# Mutating a nanobody against an anti-sigma factor antagonist

The target was an anti-sigma factor antagonist from Verrucomicrobiota: MKIEHDGTNLRVSEIGELNAVNASQFRDEVRAAMPRTPTSIEIDLTDTKFVDSSGLGALFALYKAANHSRDGVTLRLLNPRPPIQQLFELTQLHQLYEIARR

The starting design was a 126-residue nanobody: QVQLQESGGGLVQAGGSLRLSCAASGSLSSINIMGWYRQAPGKEREFVAGISSNGKAKYADSVKGRFTISRDNAKNTVYLQMNSLKPEDTAVYYCAVLDIVPVGGDPDGYEVKPYWGQGTQVTVSS

Here is the predicted structure of the unmutated complex.
């Protein structure tokens, strides 16, 4: 997992899987790296092969943490592979995060 | 466990209206998202509208301005008011609930549990 800052913009990449084994560590590491007043948080799923219910729970926890710090944080899930994008759409997670290509 | 029961489907002429209802029974957490999906013959299931437990609603572009989603949290029931119906709205409509469940022993841990209804047919004749 790679975490990059551009001012108050956070980008997380090189995520292989989000599952019950690593969901809490992913959440805690990203939250610890979050600026005090983030402008955007982008989770780059280019390398992500699998997401389960615990992984979705970690994404919800980050959504909650970001909105606690300030209103108007831009939250994006970048480059999900088709099965993972379908998972987000069928679980309504696309209501919490914008799905985008970058 | 959550069980979903849809109602309100049927046959209607183009330009008409229908109101769909879906009641959720069982143990639903206080944080959840309720919504509607639809599937026409030979097509993939697609998102129609969703509403979070705090009342925030989102719509597919194809239904904005024609459909209104609402919910009654006391009854754990979601509604879809469908106005100005078109033949292309013909589909089986599925109720969906995303339950966001706290994990014991982790104060910021969640599991996301999806539930689906059996579907209700909506047919819009020209």
């Amino acid at each position: 997992m790679k975490i990059e800052h551009d001012g108050t913009n956070l980008r997380v990449s090189e995520i292989g899987e989000l599952n019950a084994v690593n969901a809490s560590q992913f959440r805690d590491e990203v939250r610890a790296a979050m600026p005090r007043t983030p402008t955007s948080i982008e989770i780059d799923l280019t390398d992500t092969k699998f997401v389960d219910s615990s992984g979705l729970g970690a994404l919800f926890a980050l959504y909650k943490a970001a909105n606690h710090s300030r209103d108007g944080v831009t939250l994006r899930l970048l480059n999900p592979r088709p099965p993972i994008q379908q998972l987000f759409e069928l679980t309504q997670l696309h209501q919490l995060y914008e799905i985008a290509r970058r | 466990q959550v069980q979903l029961q849809e109602s309100g489907g049927g046959l209607v002429q183009a330009g008409g209206s229908l109101r769909l209802s879906c009641a959720a029974s069982g143990s639903l957490s206080s944080i959840n998202i309720m919504g509607w999906y639809r599937q026409a013959p030979g097509k993939e299931r697609e998102f129609v509208a969703g509403i979070s437990s705090n009342g925030k609603a989102k719509y597919a572009d194809s239904v904005k301005g024609r459909f209104t989603i609402s919910r009654d949290n006391a009854k754990n029931t979601v509604y879809l008011q469908m106005n100005s119906l078109k033949p292309e709205d013909t589909a089986v409509y599925y109720c969906a609930v995303l339950d966001i469940v706290p994990v014991g022993g982790d104060p910021d841990g969640y599991e996301v549990k999806p539930y689906w209804g059996q579907g209700t047919q909506v047919t819009v004749s020209s």

All structures and changes in binding described here were computed, and none was measured. Residues are numbered sequentially along each chain, not by an antibody scheme.

The nanobody sat on a mostly helical surface. Its CDR1 placed I31 against target F60 and I33 against target Q92 and L96, while K58 in CDR2 lay on target Q95. The long CDR3 paired D106 and D108 with target R27 and R31, and laid I100, Y110 and V112 along the helix bearing target F60. Binder L98 and P114 met target T91, and framework residues Y37, F47 and W116 covered target E89, L90, Q92 and H94.

Each design was compared with the parent sequence, meaning the best design up to that point. Its mutations were carried forward only where stated.

1. K58→R + E111→D left predicted binding about the same. In CDR2, arginine kept the lysine's packing against target Q95 and added hydrogen bonds to the backbone of target H94 and Q95. In CDR3, E111 had only grazed target S53 and S54, whereas aspartate hydrogen-bonded to that S53. The new bonds brought no net benefit, perhaps because they replaced similar bonds to water.

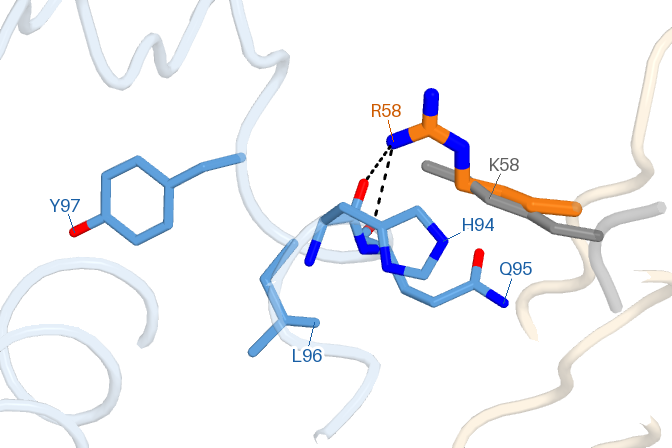
Binder K58→R is shown with target H94, Q95, L96 and Y97, the old side chain in gray, the new one in orange and the target residues in blue. Here and below, any dashes link polar atoms that lie close in one sampled model; only those that persist from model to model count as bonds in the text.

2. D106→N was predicted to diminish binding. This CDR3 aspartate had formed a salt bridge with target R27, which asparagine hardly reached, and binder Y37 also lost its packing on target E89. Since aspartate and asparagine are nearly the same size, the missing charge was the likely cause.

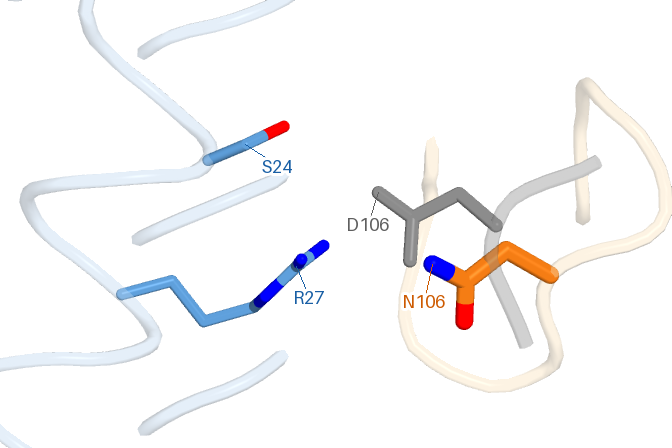
Binder D106→N is shown beside target S24 and R27.

3. S53→W in the binder's CDR2 was expected to enhance affinity. Serine had made no lasting contact, but tryptophan lay against target F60, Y63 and L96. Its broad ring probably helped by covering a hydrophobic patch that serine was too small and polar to use. This design became the parent sequence.

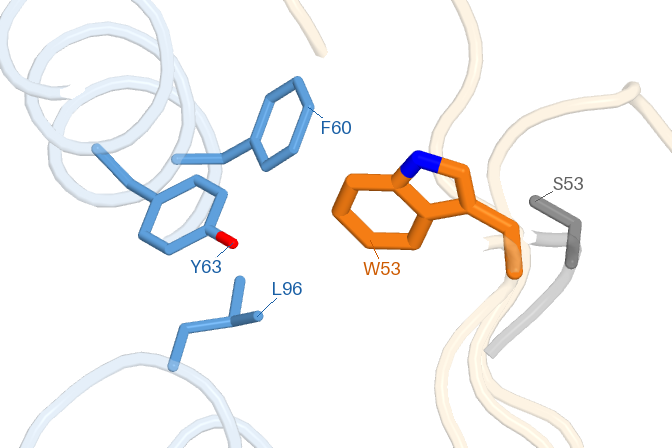
Binder S53→W is shown with target F60, Y63 and L96.

4. With D108→G + Y110→K, predicted binding was far weaker. In the parent's CDR3, D108 had made a salt bridge to target R31 and a backbone hydrogen bond to target R27. Binder Y110 had covered target G57, F60, A61 and K64 and hydrogen-bonded to that lysine. The variant could not be placed reliably, so its contacts were unknown. Removing an acid and adding a base near positive target residues plausibly hurt, as did losing the ring, but neither mutation was tested alone.

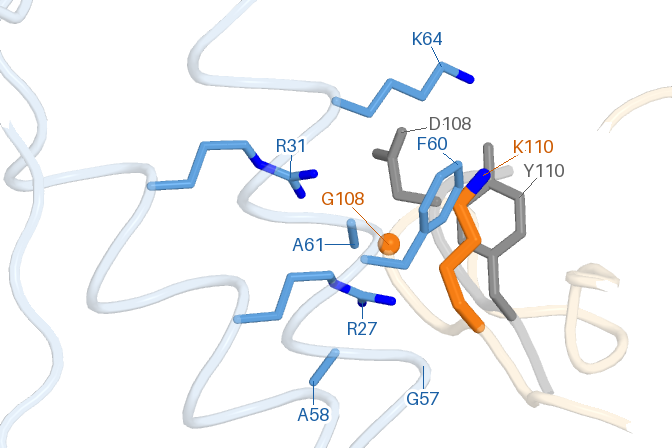
Binder D108→G + Y110→K is overlaid on the parent's pose, with target R27, R31, G57, F60, A61 and K64.

5. S52→N made no appreciable difference to predicted binding. This CDR2 serine had no stable contact, and asparagine only brushed target Y63. A hydrogen bond appeared from the backbone of binder G50 to target Q95, but position 52 itself seemed peripheral.

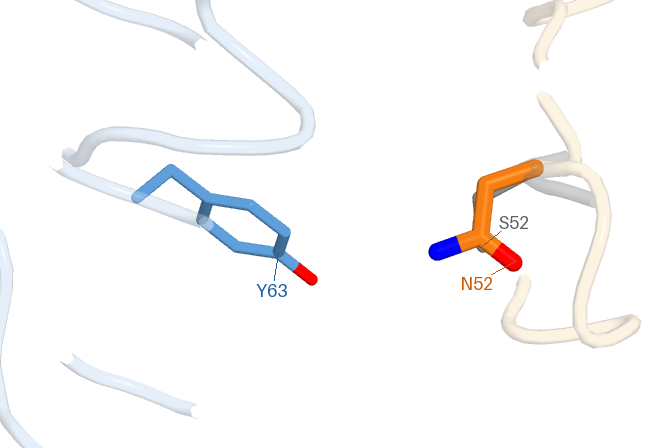
Binder S52→N is shown near target Y63.

6. I33→T was expected to hurt badly. Isoleucine in CDR1 had rested against target Q92, Q95 and L96, with its backbone hydrogen-bonded to Q92. Threonine retained only the packing on Q92. Binder A96 also lost its backbone bond to that residue, although binder Y37 gained a bond to the backbone of target L90. The smaller, more polar side chain apparently left this site underfilled.

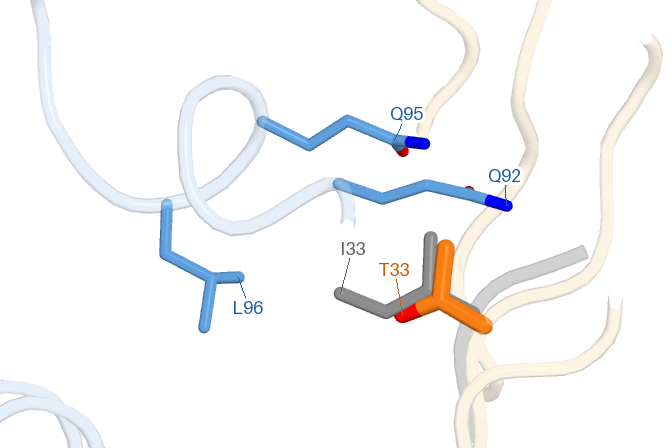
Binder I33→T is shown with target Q92, Q95 and L96.

7. G104→D + P114→N, both in CDR3, was predicted to boost binding. Position 104 had no persistent contact before or after. Proline 114 no longer held steadily to the target in this parent, whereas asparagine packed against target T91 and hydrogen-bonded to the backbone of target L90. An amide can donate a hydrogen bond where proline cannot, which offered a possible explanation, though the mutations were never separated. Both entered the parent sequence.

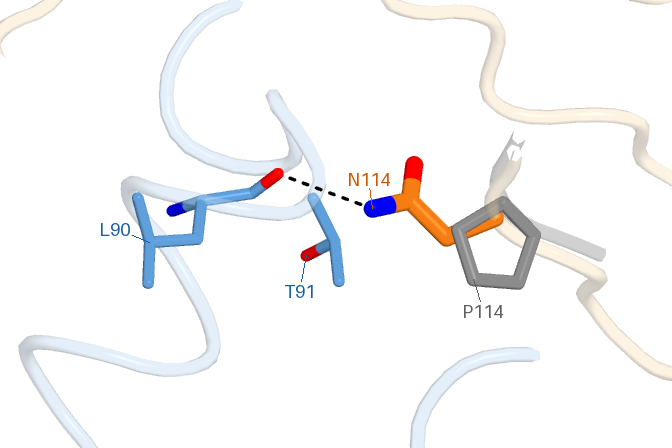
Binder P114→N is shown with target L90 and T91.

8. D106→E was expected to reduce affinity. Glutamate preserved the salt bridge to target R27, but its CDR3 neighbors changed. Binder D108 lost packing on target R27 while gaining a salt bridge to target K64, binder Y110 lost packing on K64, and binder E111 lost a hydrogen bond to target S54. The longer side chain may have displaced the loop, suggesting that length mattered here as well as charge.

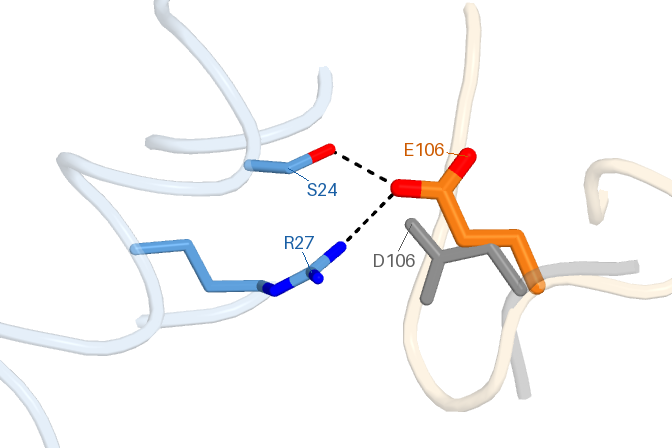
Binder D106→E is shown beside target S24 and R27.

9. Predicted binding was weaker after the reversion W53→S. The binder lost the ring's contacts with target F60, Y63 and L96, and serine supplied nothing in their place. This supported the value of covering that patch, now in a parent with a different CDR3.

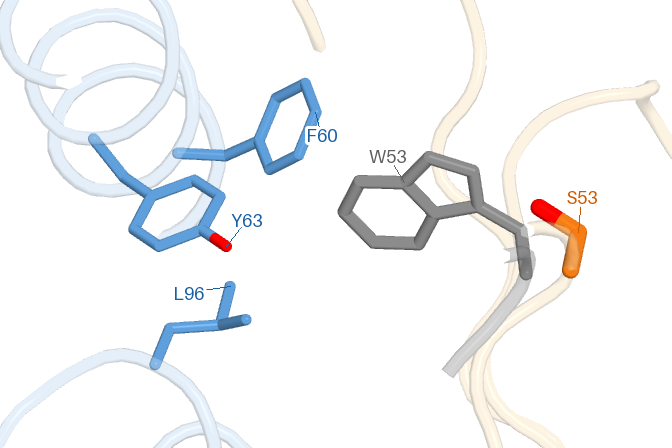
Binder W53→S is shown with target F60, Y63 and L96.

10. G50→D was predicted to diminish binding. Glycine in CDR2 had scarcely met target Q92 and Q95, while aspartate hydrogen-bonded to both and to target H94. Backbone bonds formed elsewhere too, but binder I33 lost its bond to target Q92 and its packing on target L96, and binder Y37 lost packing on target E89. Disturbing those contacts and partly burying a charge may have cost more than the new bonds returned.

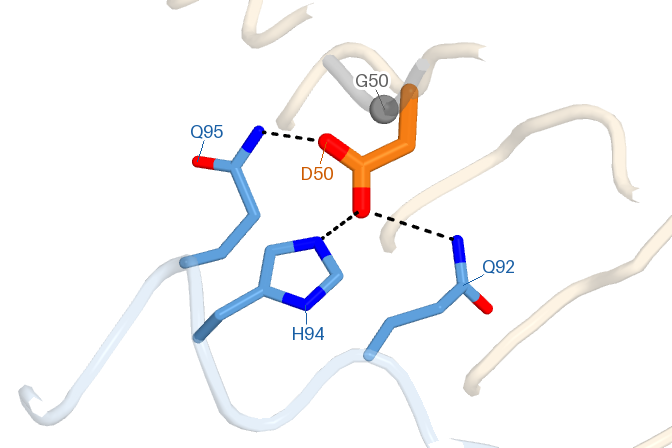
Binder G50→D is shown with target Q92, H94 and Q95.

11. I100→Q was expected to reduce affinity sharply. Both CDR3 side chains lay against target F60, but a polar amide was probably a poorer partner for the phenyl ring than isoleucine's hydrocarbon. Hydrogen bonds from binder E111 to target S54 and from binder N114 to target L90 also disappeared.

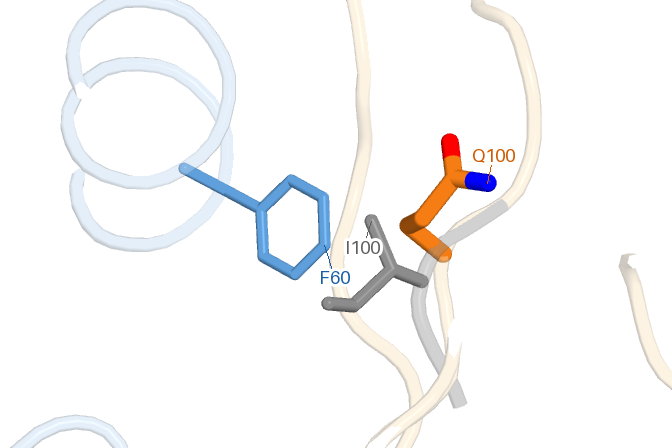
Binder I100→Q is shown with target F60.

12. For G109→P, predicted binding was much weaker. Either residue only skimmed target R27, and the losses fell on neighbors in CDR3. Binder D106 lost its salt bridge to that arginine, and binder D108 lost its backbone bond and packing there. Proline's restricted backbone likely prevented a loop shape that glycine allowed.

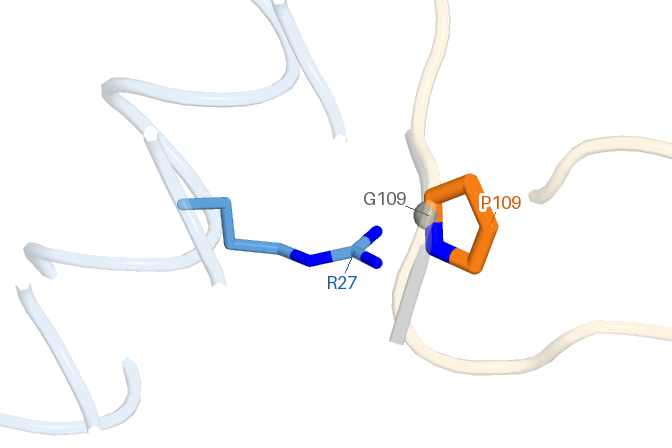
Binder G109→P is shown near target R27.

13. I33→H was predicted to diminish binding greatly. Histidine still reached target L96 but gave up isoleucine's contacts with target Q92 and Q95, including the backbone hydrogen bond. Binder W53 also came away from target Y63 and L96. The flat, polar ring seemed to fit poorly enough to unsettle the adjoining patch.

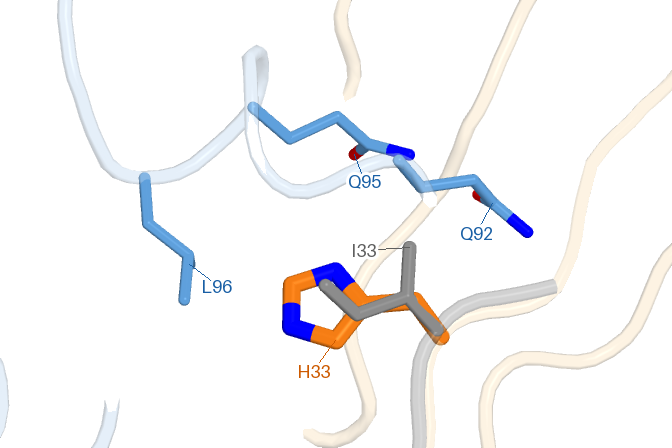
Binder I33→H is shown with target Q92, Q95 and L96.

14. M34→E + V112→I was expected to hurt severely. Position 34 in CDR1 stayed in marginal contact with target Q92 and Q95. In CDR3, position 112 kept target L56 but traded target S53 for G57, and binder E111 and N114 lost their bonds to target S54 and L90. Residue 34 usually points into a nanobody's core, where a charge would be costly, and the larger isoleucine may have shifted CDR3. Either mutation could have been responsible.

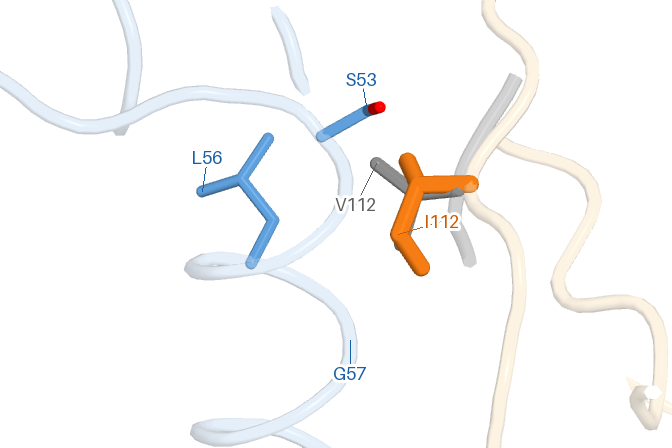
Binder V112→I is shown with target S53, L56 and G57.

15. With I33→L, predicted binding was stronger. Leucine preserved the packing against target Q92, Q95 and L96 and the backbone bond to Q92. Around it, the backbones of binder G35 and I51 gained hydrogen bonds to target Q92 and Q95, respectively, and binder K58 settled against target H94. Moving the side chain's branch outward by one carbon may have let the surfaces seat more closely. Leucine was kept in the parent sequence.

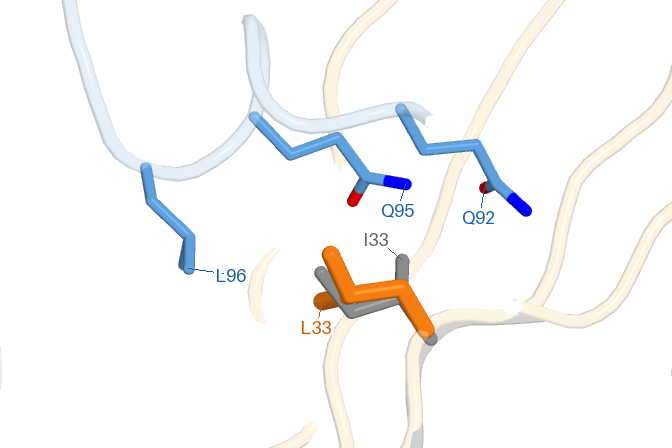
Binder I33→L is shown with target Q92, Q95 and L96.

16. S52→N, tried on this newer parent, left predicted binding essentially unchanged. Serine and asparagine each made only glancing contact with target Q95. Binder L33 lost its packing on that glutamine without evident cost.

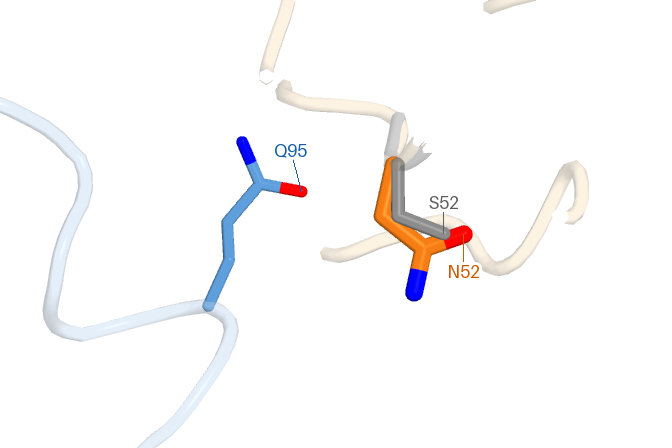
Binder S52→N is shown near target Q95.

17. L98→N was expected to reduce affinity. Like leucine, asparagine lay against target T91, and it added a hydrogen bond to that residue's backbone. Farther along CDR3, however, E111 let go of target S54 and V112 of target S53. Leucine's nonpolar bulk may have supported the loop in a way the new bond could not.

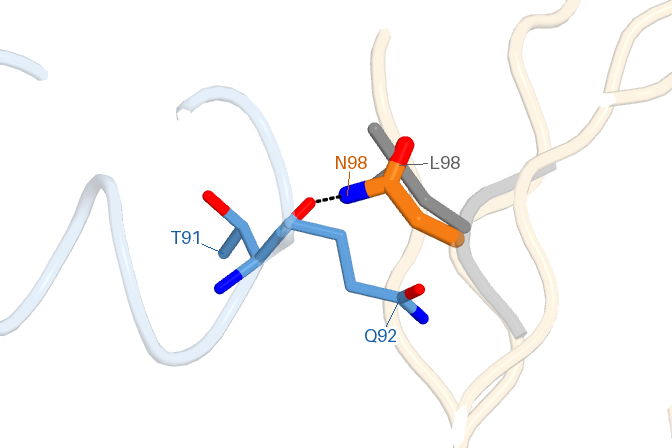
Binder L98→N is shown with target T91 and Q92.

18. L33→V + E111→D was predicted to diminish binding markedly. Valine kept target Q92 and Q95 but fell short of L96, while aspartate kept a bond to target S53 but lost S54. The contacts that binder G35, I51 and K58 had gained with leucine also vanished. Valine's loss of L96 echoed threonine's, yet the shorter acid could have contributed too, since E111 was more engaged here than in the starting design.

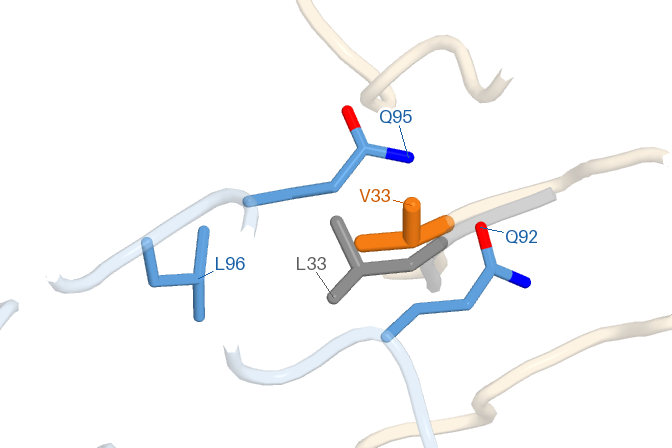
Binder L33→V is shown with target Q92, Q95 and L96.

The best design overall was design 15, carrying I33→L + S53→W + G104→D + P114→N. Its predicted binding was far stronger than that of the starting design, and its interface was modelled with confidence.

Its sequence was: QVQLQESGGGLVQAGGSLRLSCAASGSLSSINLMGWYRQAPGKEREFVAGISWNGKAKYADSVKGRFTISRDNAKNTVYLQMNSLKPEDTAVYYCAVLDIVPVDGDPDGYEVKNYWGQGTQVTVSS

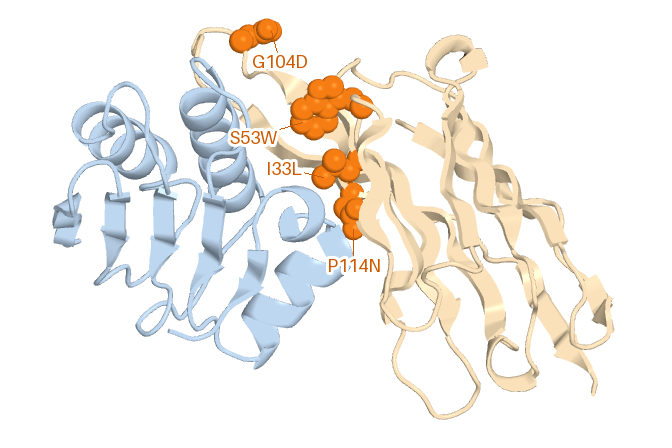
The whole final complex is shown with the target in pale blue, the binder in pale orange and the side chains that differ from the start as orange spheres.

The predictions favored nonpolar coverage of target F60, Y63 and L96, with tryptophan at binder position 53, isoleucine at 100 and leucine at 33. Position 33 was selective: leucine and isoleucine spanned target Q92 and L96, whereas designs with threonine, histidine or valine lost one or the other and fared far worse. Binder backbone bonds to target Q92 and Q95 surrounded this site. Nearby, binder L98 was preferred to asparagine against target T91, and binder Y37, N114 and W116 met target L90, although N114 was favored only in combination with D104.

At target R27 and R31, the predictions favored retaining the acidic CDR3, with aspartate specifically at 106, glycine over proline at 109, and D108 and Y110 left in place. They disfavored polar replacements at the hydrophobic contacts, aspartate at binder position 50, and the pairing of E34 with I112 in the binder. Extra hydrogen bonds were not expected to help when they came at the expense of the packing around them.